How does a small protein hold on to a helical surface that is mostly greasy but has charges scattered through it? Nonpolar side chains must fit closely, while polar groups need partners or access to water. That is the problem posed by our target, a DUF86 domain-containing protein.

Target sequence: MPRDARAYLADAIEACDAIVAAVEELDFQTYQGTRLVRSSVEREFILIGEALLVLSRVSEDIFASITQSRRIVDFRNQLTHQYPTVDDAIVWAIIEHDVPVLRTLTAP

We begin with a 76-residue minibinder of three helices: MTEEEKALKVILRLAKAWIIAFYANDVKNGKISKEEAIKKAKEDFEEVASELSENIDSEGEEMYDEIAERIEKILS

In silico complex, binder last:
């Protein structure tokens, strides 16, 4: 039985918070040069992707049958198998722009 | 906003971020042009959005409209 959508949103929020904490006070060059930080951020993005996959399935169950798209499957596969090949500068741009927005949306 | 509406918005914003990242990365690796990346990213986002909801509201339209700017900025 799938978890409540609220629980999966909380998982995504915790991962966003972990990313913000991991890069706090860092610039891109320090981020790029610090393997422990990059590894932690990448793991948190994988956890966000897993929450996204579960949330998409919960939404499908709630709103009637939505054919699971090839795009969602491809997206999940990218997150689990191909994420380490994404350029660090692009990851950094997501951290700077999208992570704060996601935190704002999920705040009580 | 209902919990279901919040979940849909989070899903859409995560999907937008990942779509932008993957196509921007393909441009950096020489696999597609920037113009092709923007086109494909918009198509993929619209497909995901339509599969998750019958109607995209004004926030979903803003996400769609931002895709070109985001990809251009990332690649600048």
């Amino acid at each position: 039985m799938p978890r409540d959508a609220r629980a999966y949103l909380a998982d995504a929020i915790e991962a966003c918070d972990a990313i913000v904490a991991a890069v706090e006070e860092l610039d891109f060059q320090t981020y790029q040069g610090t393997r422990l930080v990059r590894s932690s951020v990448e793991r948190e993005f994988i956890l966000i992707g897993e929450a996204l996959l579960v949330l998409s399935r919960v939404s499908e169950d709630i709103f009637a049958s939505i054919t699971q798209s090839r795009r969602i499957v491809d997206f999940r596969n990218q997150l689990t198998h191909q994420y380490p090949t994404v350029d660090d500068a692009i990851v950094w741009a997501i951290i700077e722009h999208d992570v704060p927005v996601l935190r704002t949306l999920t705040a009580p | 906003m209902t919990e279901e509406e919040k979940a849909l918005k989070v899903i859409l914003r995560l999907a937008k971020a990942w779509i932008i990242a993957f196509y921007a990365n393909d441009v950096k690796n020489g696999k597609i042009s920037k113009e092709e990346a923007i086109k494909k990213a918009k198509e993929d986002f619209e497909e995901v959005a339509s599969e998750l909801s019958e109607n995209i509201d004004s926030e979903g339209e803003e996400m769609y409209d931002e895709i070109a700017e985001r990809i251009e900025k990332i690649l600048s």

The structures here are models, so every effect on binding is a prediction rather than a measurement. Each mutant makes one change to the best binder so far, which we call the reference.

## E51S in a loop

Binder E51 has no steady contact with the target. If the binder carried E51S, would its binding get stronger? No, predicted binding stays about the same. The serine rests against target S65, but so small a contact probably adds little.

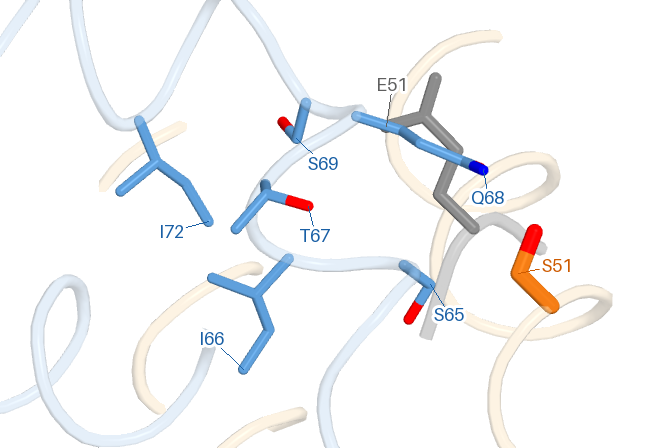
E51S near target S65 and I72, with the old side chain gray, the new one orange and target residues blue. Here and below, any dashes link polar atoms that lie close in one sampled model; the text goes by what most predictions agree on, which may be fewer bonds.

## E4D on helix 1

Binder E4 lies against target I62. Is E4D favourable or unfavourable for binding? Neither; it looks neutral in the model. The aspartate keeps I62, touches target M1 and hydrogen-bonds to its backbone. A bond to a chain end, which is often mobile, may be worth little.

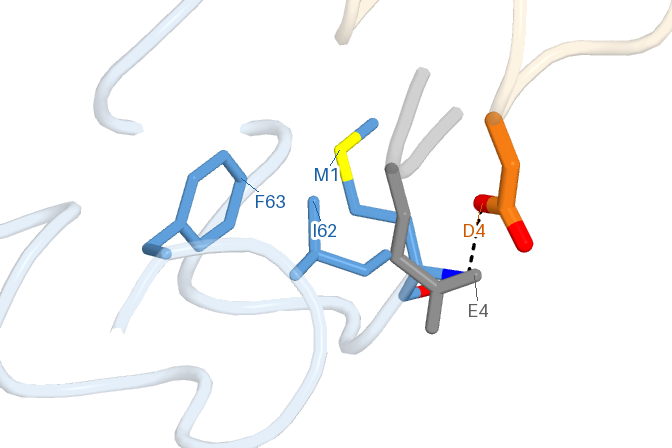
E4D beside target M1, I62 and F63.

## A24Y on helix 1

Binder A24 sits against target I90. Is binding enhanced by A24Y? No, it is predicted to be diminished. The model finds no reliable placement for this mutant, so we have no new contacts to inspect. Perhaps the ring is too large for this spot.

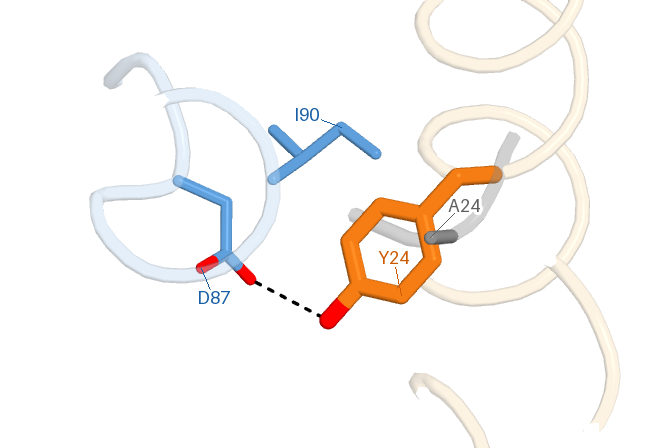
A24Y with target D87 and I90.

## A7V on helix 1

Binder A7 only grazes target L9. If we introduce A7V, should we expect improvement? No, expect no meaningful change. The valine touches target M1, while the salt bridge from binder D44 to target R71 disappears. The small gain and loss may cancel.

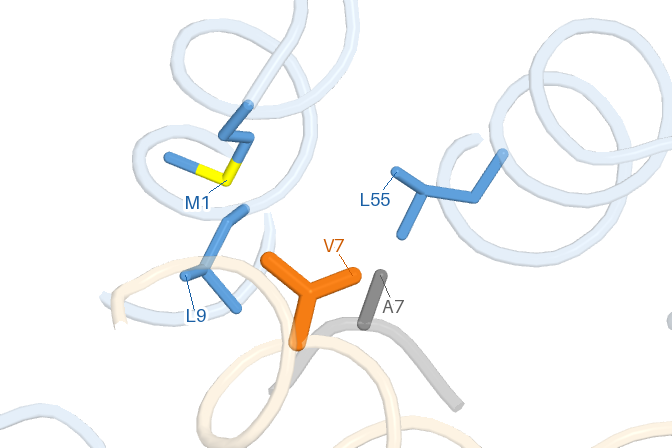
A7V among target M1, L9 and L55.

## Y23D on helix 1

Binder Y23 hydrogen-bonds to target R71. Does the Y23D mutant bind less or more avidly than the reference? Far more avidly, by prediction, and it becomes the reference.

Yet the aspartate has no steady target contact. The gains lie elsewhere: binder I11 meets target I72, binder W18 meets target I94, and binder F22 meets target Q82. Removing the ring may let helix 1 settle better, and a negative charge may suit the neighbourhood of R71, but we cannot separate these explanations.

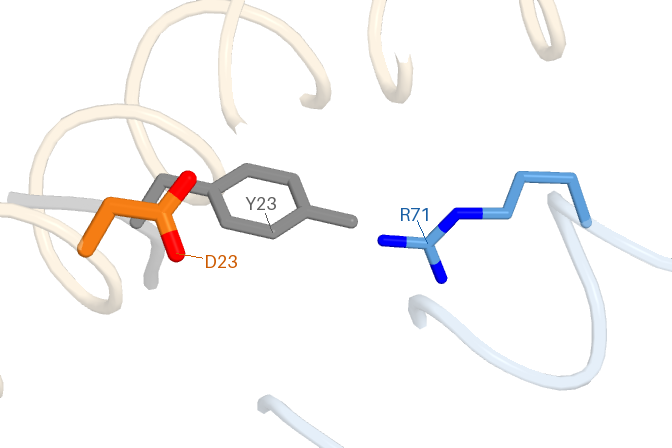
Y23D and target R71.

## E47D on helix 2

Binder E47 makes no lasting contact with the target. What is the expected effect of E47D on binding? Essentially none. The aspartate does lean on target R71 and form a salt bridge with it, but an exposed ion pair often barely repays the cost of displacing water.

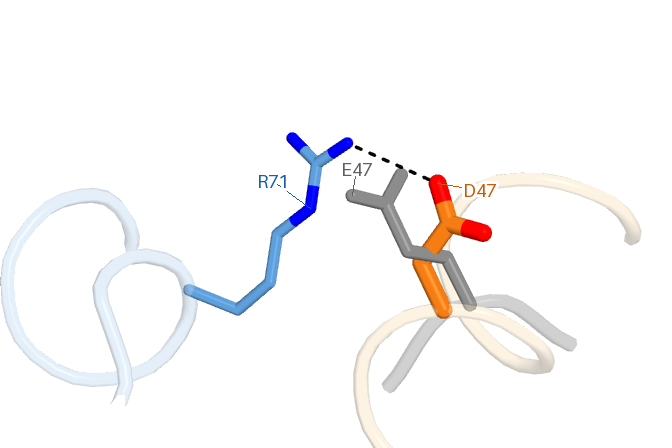
E47D and target R71.

## A17F on helix 1

Binder A17 rests on target D98. Would binding strengthen with A17F? No, it is predicted to weaken instead. The ring reaches target F45, I94, D98 and L102, but other contacts vanish: binder I11 with target I72, binder I74 with target A93, and the hydrogen bond from binder E51 to the backbone of target R71. The added bulk probably props the surfaces apart.

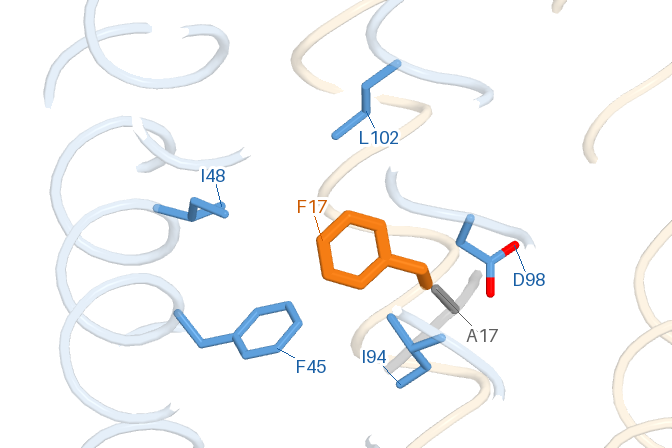
A17F among target F45, I48, I94, D98 and L102.

## K9P on helix 1

Binder K9 lies along target L105. Is K9P favourable or unfavourable? Unfavourable, the model says. Proline still touches L105, but binder I11 loses target I72, and binder E51 loses its hydrogen bond to target R71. Proline lacks the amide hydrogen a helix needs, so it probably distorts the binder's main contact helix.

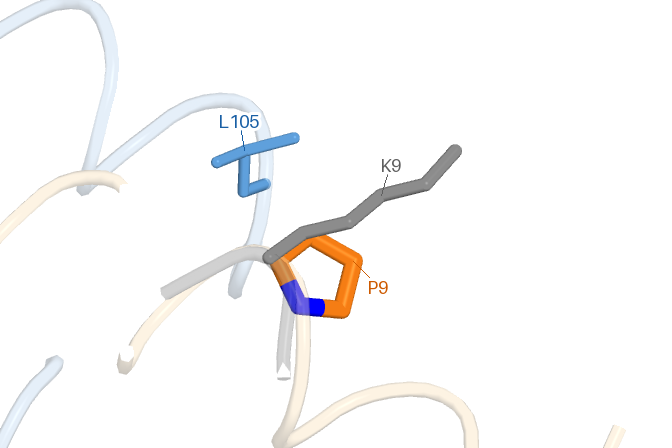
K9P beside target L105.

## W18K on helix 1

Binder W18 nestles among target F45, F75, L79, Y83, V86 and I94. Is binding enhanced by W18K? No, predicted binding is diminished. The binder shifts, and the lysine lies against target Q78 and L79, hydrogen-bonding to the backbone of target H81. Of the old partners, only L79 remains. A charged tip presumably cannot stay in so oily a pocket.

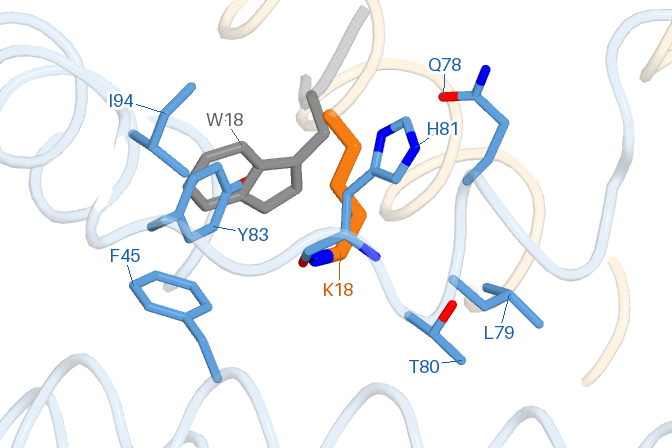
W18K with target F45, Q78, L79, H81, Y83 and I94.

## W18M on helix 1

The reference still has W18 in that nonpolar pocket. If we introduce W18M, should we expect improvement? Yes, a large improvement is expected, and this mutant becomes the reference.

Methionine keeps target F45, F75, L79, Y83 and I94, giving up only V86. The binder moves again: its E4 gains target L9, and its K6 and A7 gain target I13, although its V10, I11 and R13 each lose a contact. Lysine is flexible too, so flexibility alone is not the answer. The pocket seems to prefer a side chain that is both nonpolar and slimmer than tryptophan.

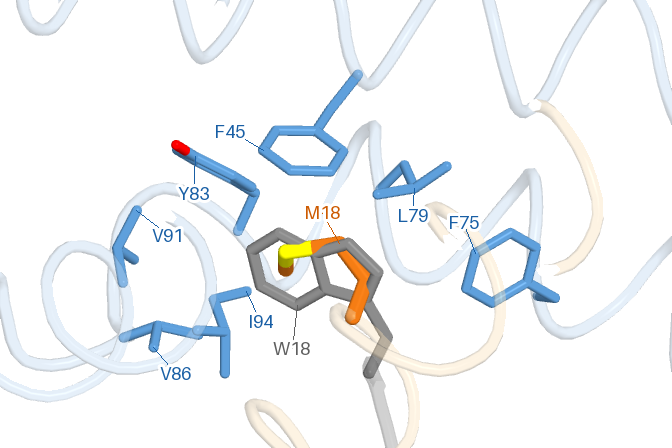
W18M among target F45, F75, L79, Y83, V86 and I94.

## I11V on helix 1

Binder I11 now touches target A12 and L52. Does I11V bind less or more avidly? About equally, as modelled. Valine keeps L52 and loses A12, while binder E4 gains contacts, including a salt bridge to target R6. The missing methyl group appears dispensable or compensated.

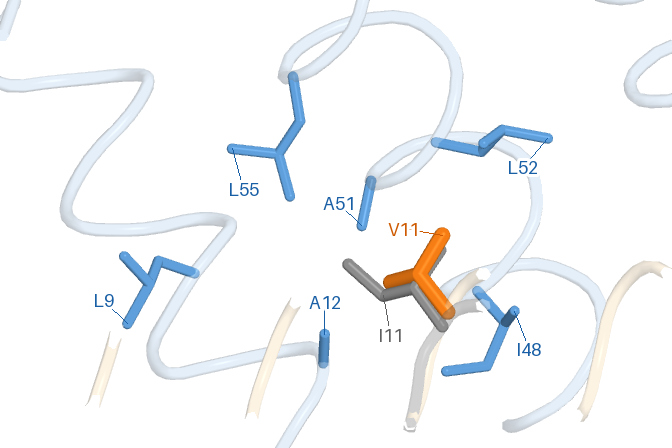
I11V near target L9, A12, L52 and L55.

## K28Q on helix 1

Binder K28 forms a salt bridge with target D87 and lies against target I90. What should K28Q do to binding? It is expected to diminish it greatly. Glutamine touches both residues but cannot form the ion pair, and at the helix's other end binder E4 and K6 lose contacts. The charge probably helps anchor the whole helix.

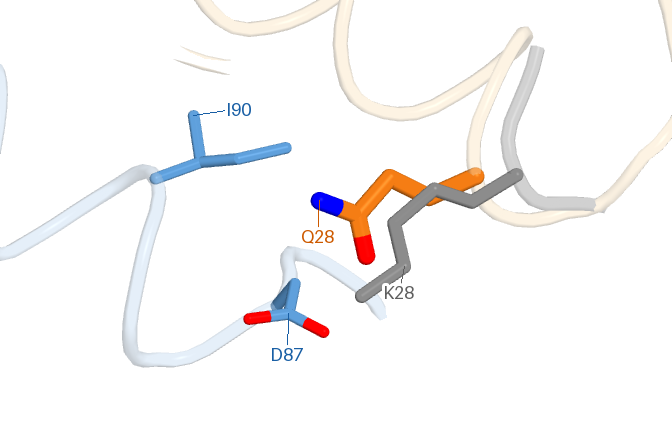
K28Q with target D87 and I90.

## E51L in a loop

In this reference, binder E51 just brushes target I72. Would E51L strengthen binding? No, the prediction stays about the same. Leucine reaches target L55, S56 and I72, and binder E43 gains a salt bridge to target R71. Since serine also made no difference earlier, this position probably bears little load.

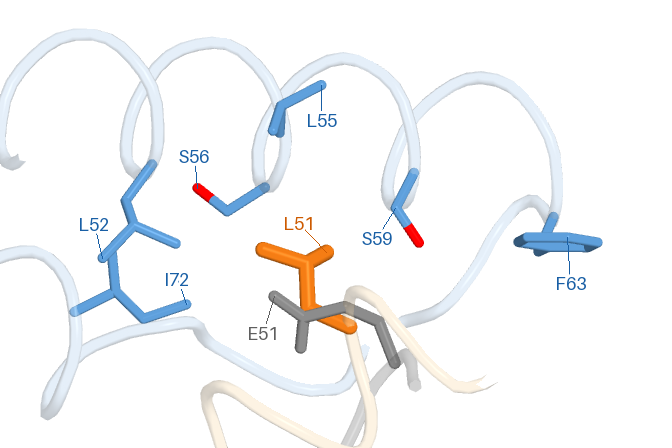
E51L near target L52, L55, S56 and I72.

## A24V on helix 1

Binder A24 now makes only glancing contact with target I90. Is A24V favourable or unfavourable? Neither; the modelled effect is neutral. Valine settles against I90 while binder I74 loses it, which may amount to an even trade. Modest growth seems tolerated here, whereas tyrosine, on an earlier reference, was not.

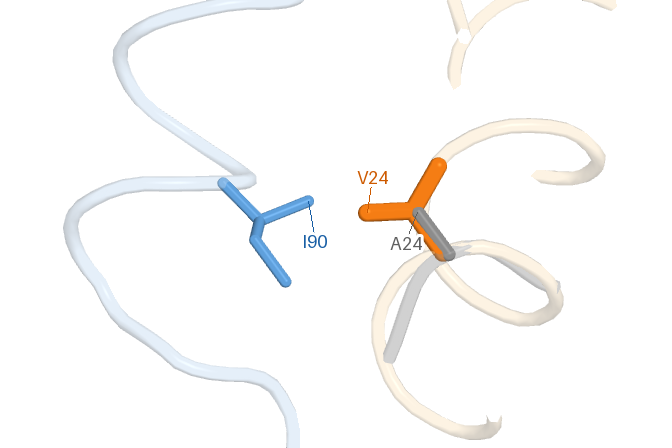
A24V beside target I90.

## S50E on helix 2

Binder S50 has no consistent partner on the target. Is binding enhanced by S50E? No, it is predicted to be essentially unaltered. The glutamate finds no partner either and presumably stays in water. Binder E4 gains contacts with target M1 and R6, to no evident benefit.

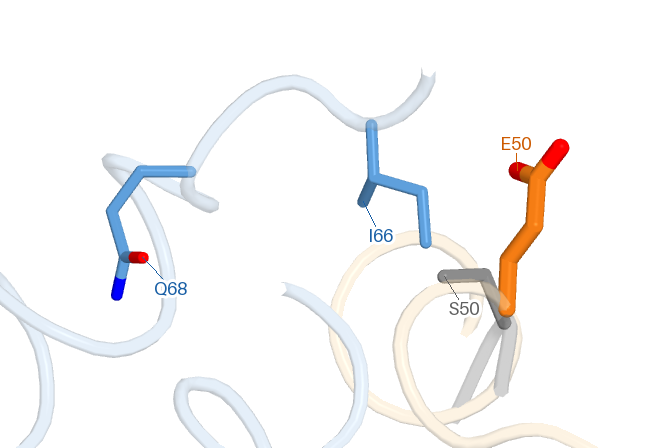
S50E with target I66 and Q68.

## A15L on helix 1

Binder A15 sits against target F75. If we introduce A15L, should we expect improvement? No, expect a steep decline. Leucine still touches F75, but the binder is displaced: its K6 loses target I13 and L105, and its E4 trades target L9 for I62. There is probably room here only for a small side chain.

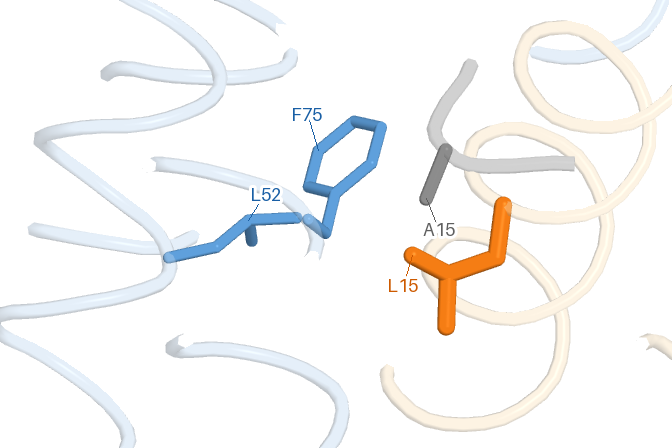
A15L beside target L52 and F75.

## M1L at the N-terminus

The binder's M1 scarcely reaches target L105. Does M1L bind less or more avidly than the reference? Far less avidly, according to the prediction. Leucine makes no steady contact, and the binder shifts, its E4 and A7 losing target L9 and its K6 losing target I13. The contacts do not explain why so peripheral a change has such an effect.

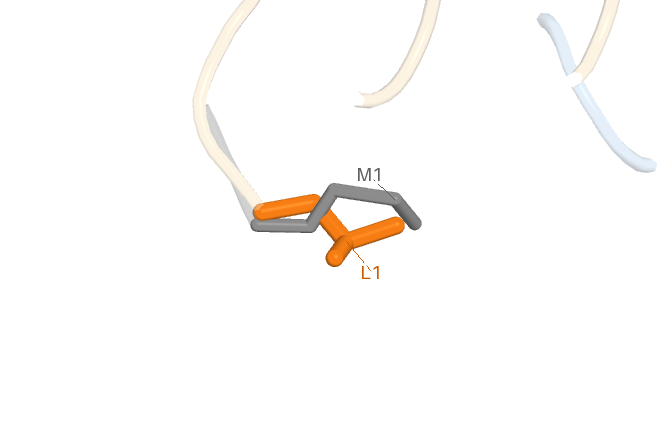
M1L, with the old binder laid onto the new pose and no target residue close enough to draw.

## What the target wants

The best design carries Y23D and W18M. It is predicted to bind far better than the start, with a confidently modelled interface.

Final sequence: MTEEEKALKVILRLAKAMIIAFDANDVKNGKISKEEAIKKAKEDFEEVASELSENIDSEGEEMYDEIAERIEKILS

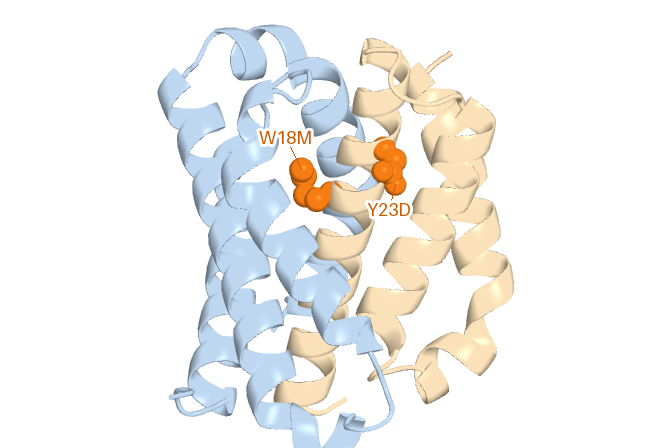
The whole final complex, target pale blue and binder pale orange, with the Y23D and W18M side chains as orange spheres.

The predictions favor a nonpolar face on binder helix 1. At its centre, position 18 does best with methionine, lying among target F45, F75, L79, Y83 and I94. Binder V10, L14 and F22 extend that face, though none was varied. Position 11 accepts isoleucine or valine, positions 15 and 17 favor alanine over the larger residues tried, and position 24 accepts alanine or valine.

Around this core, the models favor a positive charge at binder position 28, facing target D87, and aspartate over tyrosine at 23. Other polar links are present but untested: binder N25 to the backbone of target T85 and D87, binder D44 to target R71, and binder R13 and R70 to target D98. Added contacts at binder positions 4, 7, 47 and 51 bring no predicted gain.

Finally, the predictions argue against a charge in the central pocket, proline within helix 1, and bulky side chains where alanine sits close to the target. They also favor leaving the binder's M1 alone, although the reason is unclear.